The target is a DUF2250 domain-containing protein from Thermococci: MDGGNTQKERPGSYRGLELLPVHLYVLAHLKKAGVDYAKMMVKMSELPLSLIEDAIRDLMEAGLVERDSGSAIKRSKARFKKAFEVHKHHTYYRLSREGELFVRRIDEKWLKEYFNALFSDGWRVVKELSRSGKFDGLPKEFQREEIREELLVYRFITPLGRTTRFFNLLVEFLEIRAR

The starting design is a 67-residue minibinder: MTPEERYQELAAQAIEHYHAMMRHIAKMYGSSGSPADREMKAYLEKAVERMLARKLAELEREKEAAQ

A model of the two together, with the target as the first chain:
Amino acid sequence: MDGGNTQKERPGSYRGLELLPVHLYVLAHLKKAGVDYAKMMVKMSELPLSLIEDAIRDLMEAGLVERDSGSAIKRSKARFKKAFEVHKHHTYYRLSREGELFVRRIDEKWLKEYFNALFSDGWRVVKELSRSGKFDGLPKEFQREEIREELLVYRFITPLGRTTRFFNLLVEFLEIRAR
Amino acid sequence: MTPEERYQELAAQAIEHYHAMMRHIAKMYGSSGSPADREMKAYLEKAVERMLARKLAELEREKEAAQ
Repeated sequence: MDGGNTQKERPGSYRGLELLPVHLYVLAHLKKAGVDYAKMMVKMSELPLSLIEDAIRDLMEAGLVERDSGSAIKRSKARFKKAFEVHKHHTYYRLSREGELFVRRIDEKWLKEYFNALFSDGWRVVKELSRSGKFDGLPKEFQREEIREELLVYRFITPLGRTTRFFNLLVEFLEIRAR
Repeated sequence: MTPEERYQELAAQAIEHYHAMMRHIAKMYGSSGSPADREMKAYLEKAVERMLARKLAELEREKEAAQ
């Protein structure tokens, strides 16, 4: 059954790219912003620049993200020497056509399958965590070391168990509701 | 697809995920150089190793049950 359908794409991948939560964040950020630069994604999420740049590179190689040629055009059109020099500090990115189509497929069903594949009970854990804001506020069945380790790996929580800015933004941008 | 072929496919996927998590951890904690980040990196690397070991053991049991 699984090996007989080579055209089926599993929720955790796209054209061979293993999609981690940071990739979903970049996609969701660009969907919301239209166009943006890496340091803005860093500022909002508080993730390291190298991690964000790595995720952008992965997504560009997969064809979901591209450089925004409009930034180069705007720099050319707004060319007085000083204005031109200011605009050279940022590389702007946007979703490609394929990226826009892919992000539209990220609905509640897709997210449930994604998080449940990411770790056991992942969808319910993520929803409960978004409601409680802390690990110690989860239902007791989810207050296990294995779950805590998963949440730390993805940086959904701090070592003290509170949700991170990254997690809160991810939930907001993906429209995950605690119901 | 045979149980062995299914096991090999799922194990390869688990190993790819493991490598993605290791790269993620390295980027998350590897640039600062602080002792706290080094300790967290080492802790999480061991956690990810345990996650892979548990996943592979689970896949092995499923393969045995299918035979």

The site on the target combines hydrophobic side chains (Leu20, Leu51, Leu152, Val153, Tyr154) with acidic ones (Glu18, Asp54, Asp58, Glu145, Glu149, Glu150). The binder approaches it with two helices joined by a loop. All structures and binding changes here come from a model's predictions, not from measurement. Each step substitutes binder residues in the current lead, initially the starting design.

## Step 1: Lys27Arg and Met40Leu

Lys27, in the binder's first helix, lies against target Ser50, Leu51 and Asp54. Met40, in the second, touches target Pro159. From what the model says, the pair likely has no effect on binding, so it is not kept. Arg27 gains a salt bridge to Asp54 but sits near the target's like-charged Arg57, and Leu40 only grazes Pro159. Gains and losses may cancel.

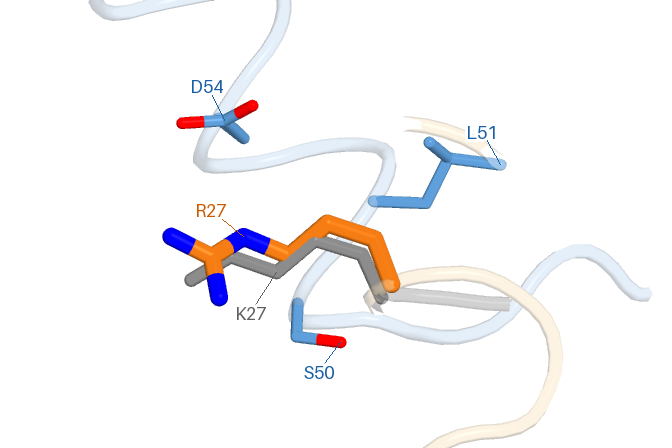
Lys27Arg beside target Ser50, Leu51 and Asp54, with the old side chain gray, the new one orange and target residues blue. In every panel, a dashed line is a polar contact in that particular model; the discussion ignores those that don't recur across predictions.

## Step 2: Met21Leu

Met21, in the first helix, rests on target Val153. The variant's predicted affinity comes out ahead, and it becomes the current lead. Leu21 reaches target Leu20 and Tyr154 as well as Val153, suggesting that its branched shape fits this hydrophobic patch better.

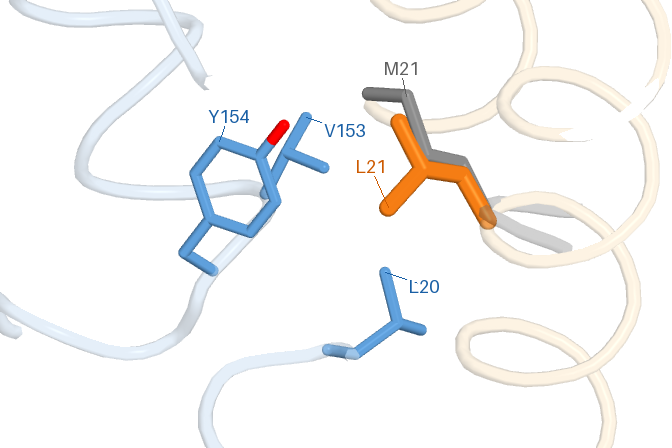
Met21Leu with target Leu20, Val153 and Tyr154.

## Step 3: His24Arg and Lys27Tyr

His24, in the first helix, touches target Leu20 and Leu51, while Lys27 contacts Ser50, Leu51 and Asp54. The modelled effect on binding is favorable, and both substitutions are carried forward.

The binder shifts on the target. Arg24 forms a salt bridge with Glu18 and hydrogen bonds to Tyr154 and the Leu118 backbone. Tyr27 lies across Leu20 and Leu51 and hydrogen bonds to His23 and Asp58. Binder Arg23 now also pairs with target Glu18, and Leu21 moves against Glu150. Positive charge plausibly suits this acidic surface, but neither substitution can be credited alone.

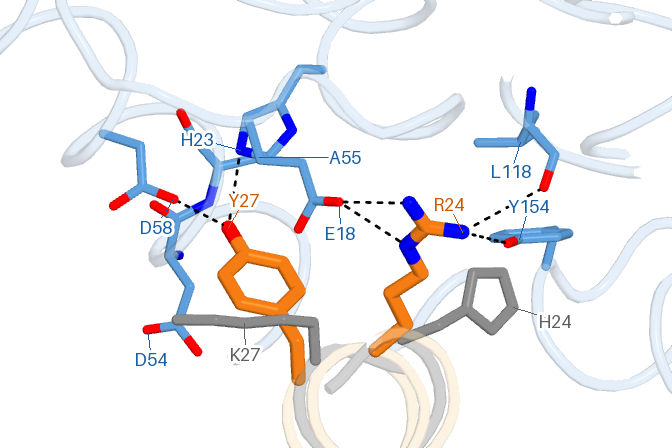
His24Arg and Lys27Tyr with target Glu18, His23, Asp58, Leu118 and Tyr154, the old binder laid onto the new pose.

## Step 4: Tyr29Gln and Ser32Phe

Tyr29, late in the first helix, covers target Val153 and Arg155 and hydrogen bonds to the Leu152 backbone. Ser32, in the loop, contacts target Pro48 and Ser50. The variant is expected to fall short of the current lead and is dropped. Gln29 keeps backbone bonding but no longer covers Val153. Phe32 adds contact with Leu51, yet binder positions 31 and 32 lose their hydrogen bonds to Ser50. Either loss could be responsible.

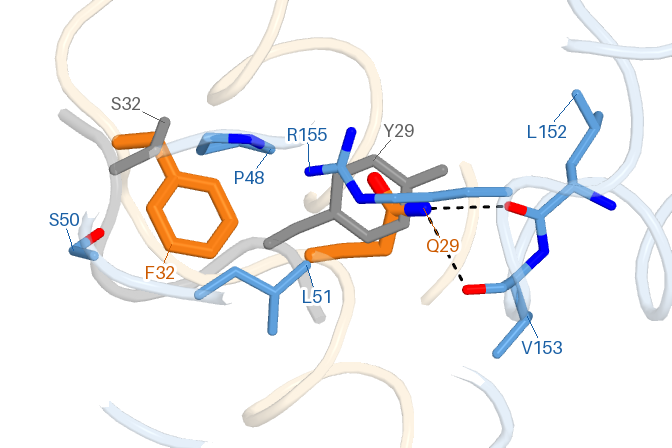
Tyr29Gln and Ser32Phe with target Pro48, Ser50, Leu152, Val153 and Arg155.

## Step 5: Tyr43Phe

Tyr43, in the second helix, only brushes target Arg148, Glu149 and Leu152. The model suggests that removing its hydroxyl leaves binding unchanged, and the current lead stays. Phe43 just grazes Leu152, as befits a peripheral position.

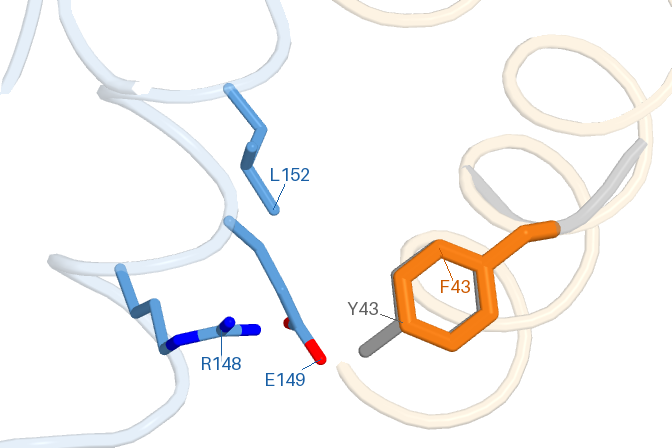
Tyr43Phe with target Arg148, Glu149 and Leu152.

## Step 6: Arg24Leu and Ser32Asp

Arg24 links target Glu18, Leu118 and Tyr154, and Ser32 meets Pro48 and Ser50. Predicted affinity comes out behind the current lead, so neither change is kept. The binder shifts, Leu24 touches only Leu20, and Asp32 has no lasting contact. Both binder salt bridges to Glu18 vanish, a plausible cost, although the loop change may contribute too.

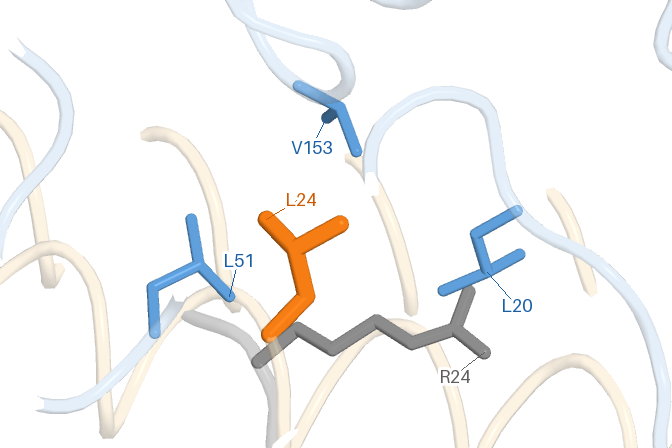
Arg24Leu with target Leu20, Leu51 and Val153, the old binder laid onto the new pose.

## Step 7: Tyr27Leu

Tyr27 makes extensive contact with target Leu20, His23, Leu51, Asp54 and Asp58. The computed effect of leucine here is neutral, and tyrosine stays. Leu27 touches only Leu20, so the contacts do not explain the tie. It hints that Arg24 matters more in the step 3 gain.

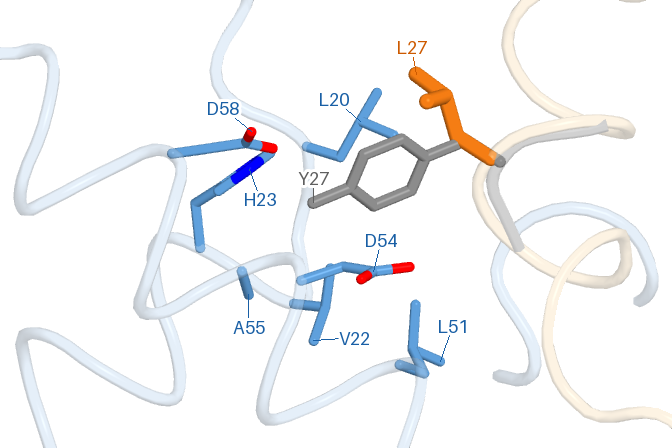
Tyr27Leu with target Leu20, His23, Leu51, Asp54 and Asp58.

## Step 8: Leu21Trp and Ser31Asp

Leu21 rests on target Glu150, and Ser31, in the loop, hydrogen bonds to Ser50 and Asp54. The variant is expected to bind less well than the current lead and is set aside. Trp21 spreads over Glu149, Glu150 and Val153, while Asp31 disengages and binder Arg23 loses target Glu18. The bulky ring may disturb the helix's seating, or Asp54 may repel the new carboxylate.

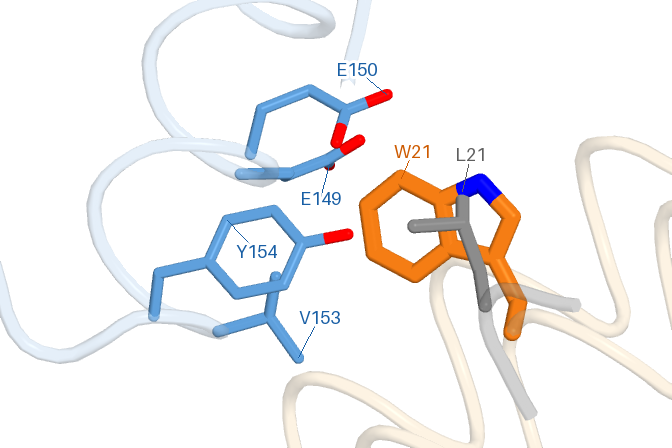
Leu21Trp with target Glu149, Glu150, Val153 and Tyr154.

## Step 9: Tyr43Glu

Tyr43 skims target Arg148, Glu149 and Leu152. According to the model, glutamate here likely makes no difference to binding, and it is not adopted. Glu43 makes no stable contact, again suggesting that this position contributes little.

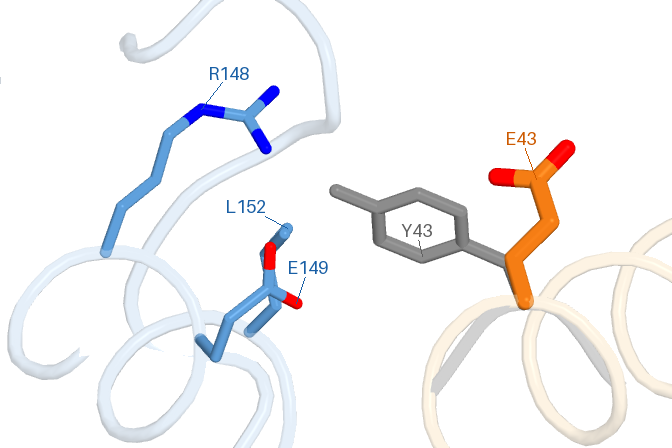
Tyr43Glu with target Arg148, Glu149 and Leu152.

## Step 10: Arg54Leu

Binder Arg54, in the second helix, forms a salt bridge with target Glu145. Predicted affinity comes out even, leaving the current lead in place. Leu54 has no persistent partner. A salt bridge at the rim may be worth little because water competes for both charges.

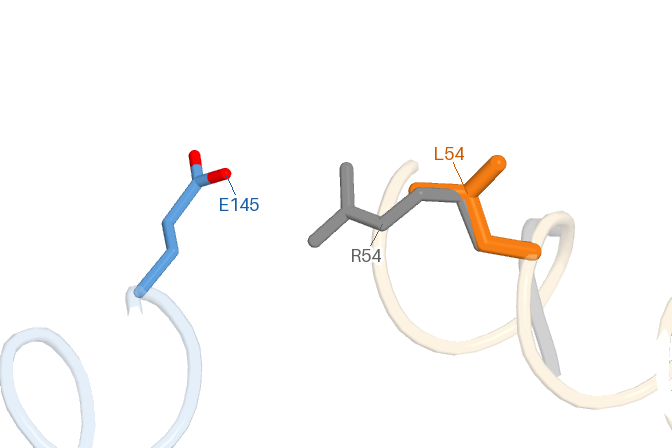
Arg54Leu with target Glu145.

## Step 11: Tyr43Glu and Leu44Tyr

Tyr43 has only glancing contacts, whereas its neighbor Leu44 sits on target Leu152 and Val153. The modelled effect is neutral, and the pair is not kept. Glu43 stays out of contact, and Tyr44 retains Leu152 while trading Val153 for Glu149. There appears to be room for a ring, but no benefit.

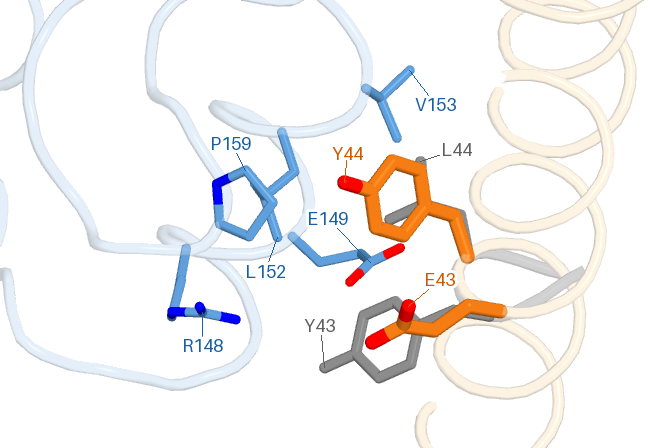
Tyr43Glu and Leu44Tyr with target Arg148, Glu149, Leu152 and Val153.

## Step 12: Tyr27Phe and Met51Arg

Tyr27 hydrogen bonds to target His23 and Asp58, and Met51, in the second helix, lies along Glu146 and Glu149. The variant is expected to equal the current lead, which stays. Phe27 keeps most of the packing without the hydrogen bonds. Arg51 forms salt bridges with Glu149 and Glu150, while binder Arg54 loses Glu145. These changes may offset one another, or each may matter little.

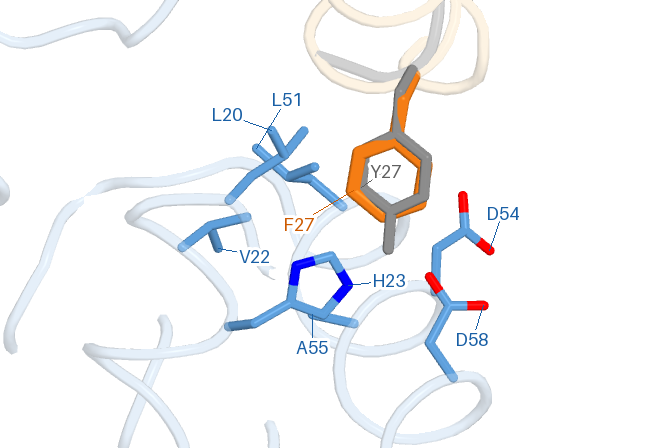
Tyr27Phe with target Leu20, His23, Leu51, Asp54 and Asp58.

## Step 13: Arg23Asn and Ile25Glu

In the first helix, Arg23 pairs with target Glu18 and Ile25 rests on Val153. The model indicates that binding likely drops sharply, and the variant is discarded. The binder shifts, Asn23 loses contact, and binder Arg24 also releases Glu18. Glu25 finds a salt bridge to target Arg155, but that apparently cannot replace the lost charge pairs and hydrophobic contact.

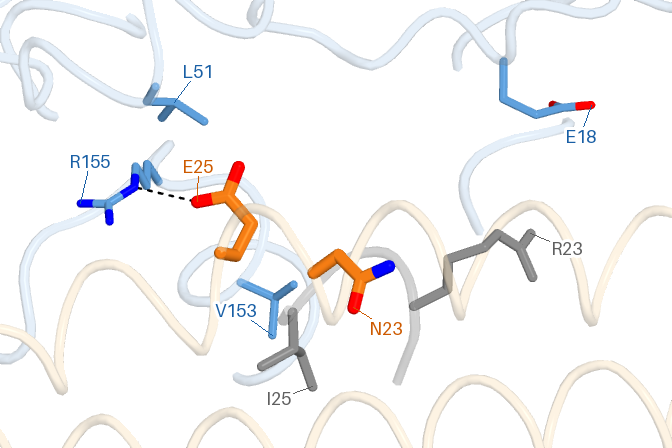
Arg23Asn and Ile25Glu with target Glu18, Leu51, Val153 and Arg155.

## Step 14: Ala42Glu

Ala42, in the second helix, has no regular contact with the target. Predicted affinity comes out level, and alanine stays. Glu42 is also out of contact, which probably explains the tie.

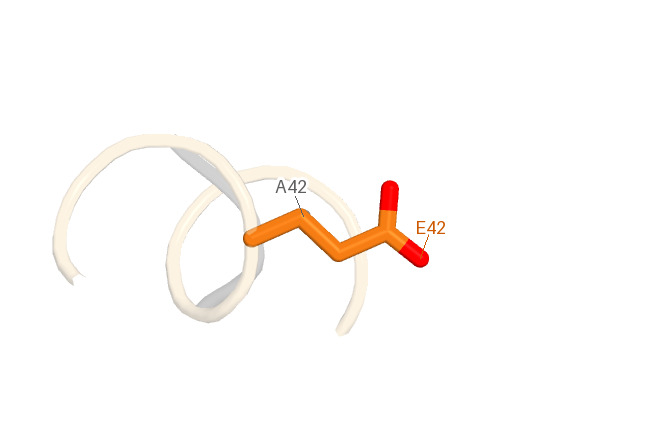
Ala42Glu, with no target residue close enough to be drawn.

## Step 15: Met51His

Met51 lies along target Glu146 and Glu149. The computed effect on binding is neutral, so methionine remains. His51 adds contact with Glu145 and a hydrogen bond to Glu149. As with arginine, extra polar contacts here seem to earn little.

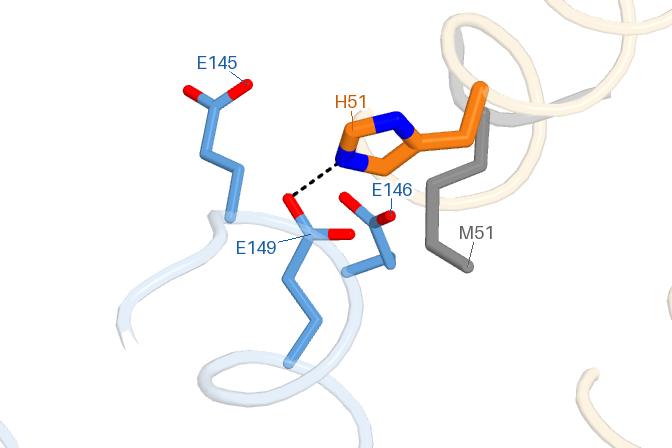
Met51His with target Glu145, Glu146 and Glu149.

## Step 16: Leu21Gln and Asp37His

Leu21 touches target Glu150, and Asp37, early in the second helix, pairs with target Arg155. The variant is expected to fall far short of the current lead and is dropped. Gln21 hydrogen bonds to Glu150 and Tyr154, but His37 only brushes Pro48 and Arg155. Binder Arg23 loses Glu18, and the loop loses bonds to Ser50 and Asp54. Polarity at position 21, the broken Arg155 bridge, or both could be the cause.

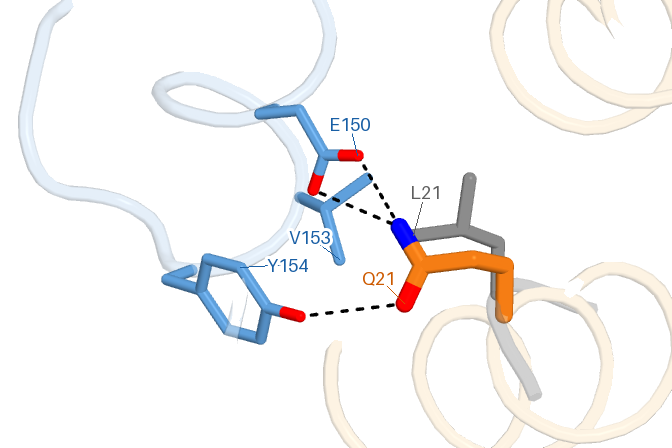
Leu21Gln with target Glu150, Val153 and Tyr154.

## Step 17: Tyr27Phe

This time Tyr27, with its hydrogen bonds to target His23 and Asp58, changes alone. From what the model says, binding is likely unaffected, and tyrosine stays. Phe27 still covers Leu20, His23, Leu51 and Asp54, so the hydroxyl appears dispensable.

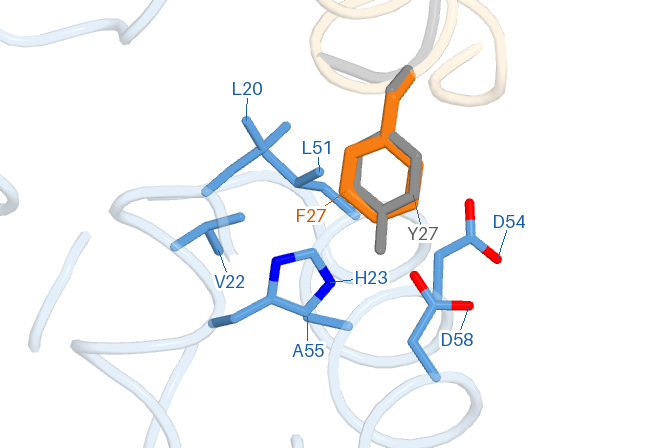
Tyr27Phe with target Leu20, His23, Leu51, Asp54 and Asp58.

## Step 18: Leu21Val and Leu44Phe

Leu21 meets target Glu150, and Leu44 meets Leu152 and Val153. Predicted affinity comes out far behind, and neither change is kept. Phe44 preserves both contacts, but the shorter Val21 no longer reaches the target, and binder Arg23 again loses Glu18. Since tyrosine is tolerated at position 44, valine is the likelier cause, though it is not tested alone.

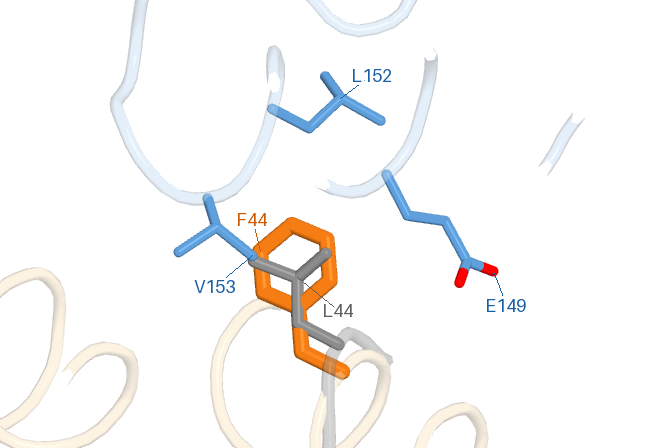
Leu44Phe with target Glu149, Leu152 and Val153.

## What the target wants

The best design is the step 3 lead, carrying Met21Leu, His24Arg and Lys27Tyr: MTPEERYQELAAQAIEHYHALMRRIAYMYGSSGSPADREMKAYLEKAVERMLARKLAELEREKEAAQ

It is predicted to bind far better than the starting design, and the model is confident in its interface.

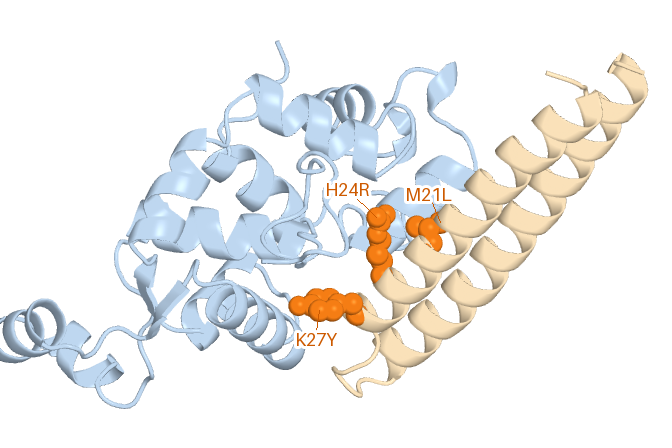
The final complex, with the target pale blue, the binder pale orange and the Met21Leu, His24Arg and Lys27Tyr side chains as orange spheres.

The predictions favor an interface carried by the binder's first helix and loop. Leucine at position 21 is the only substitution to help on its own. Variants with tryptophan, glutamine or valine there all fare worse, though each carries a second change. Arginines at 23 and 24 suit target Glu18, and every variant of the final design that loses the Arg23 bridge is predicted to bind more weakly.

With the same caution about paired substitutions, the predictions favor keeping Ile25 and Tyr29 over target Val153, small hydrogen-bonding serines at 31 and 32 beside Ser50, and Asp37 opposite Arg155. Position 27 accepts tyrosine, phenylalanine or leucine, and positions 42, 43, 51 and 54 tolerate the changes tried without gain. The changes to avoid are those that give up the Glu18 salt bridges, put acidic or bulky residues in the loop, or trade hydrophobic packing in the first helix for polar contacts.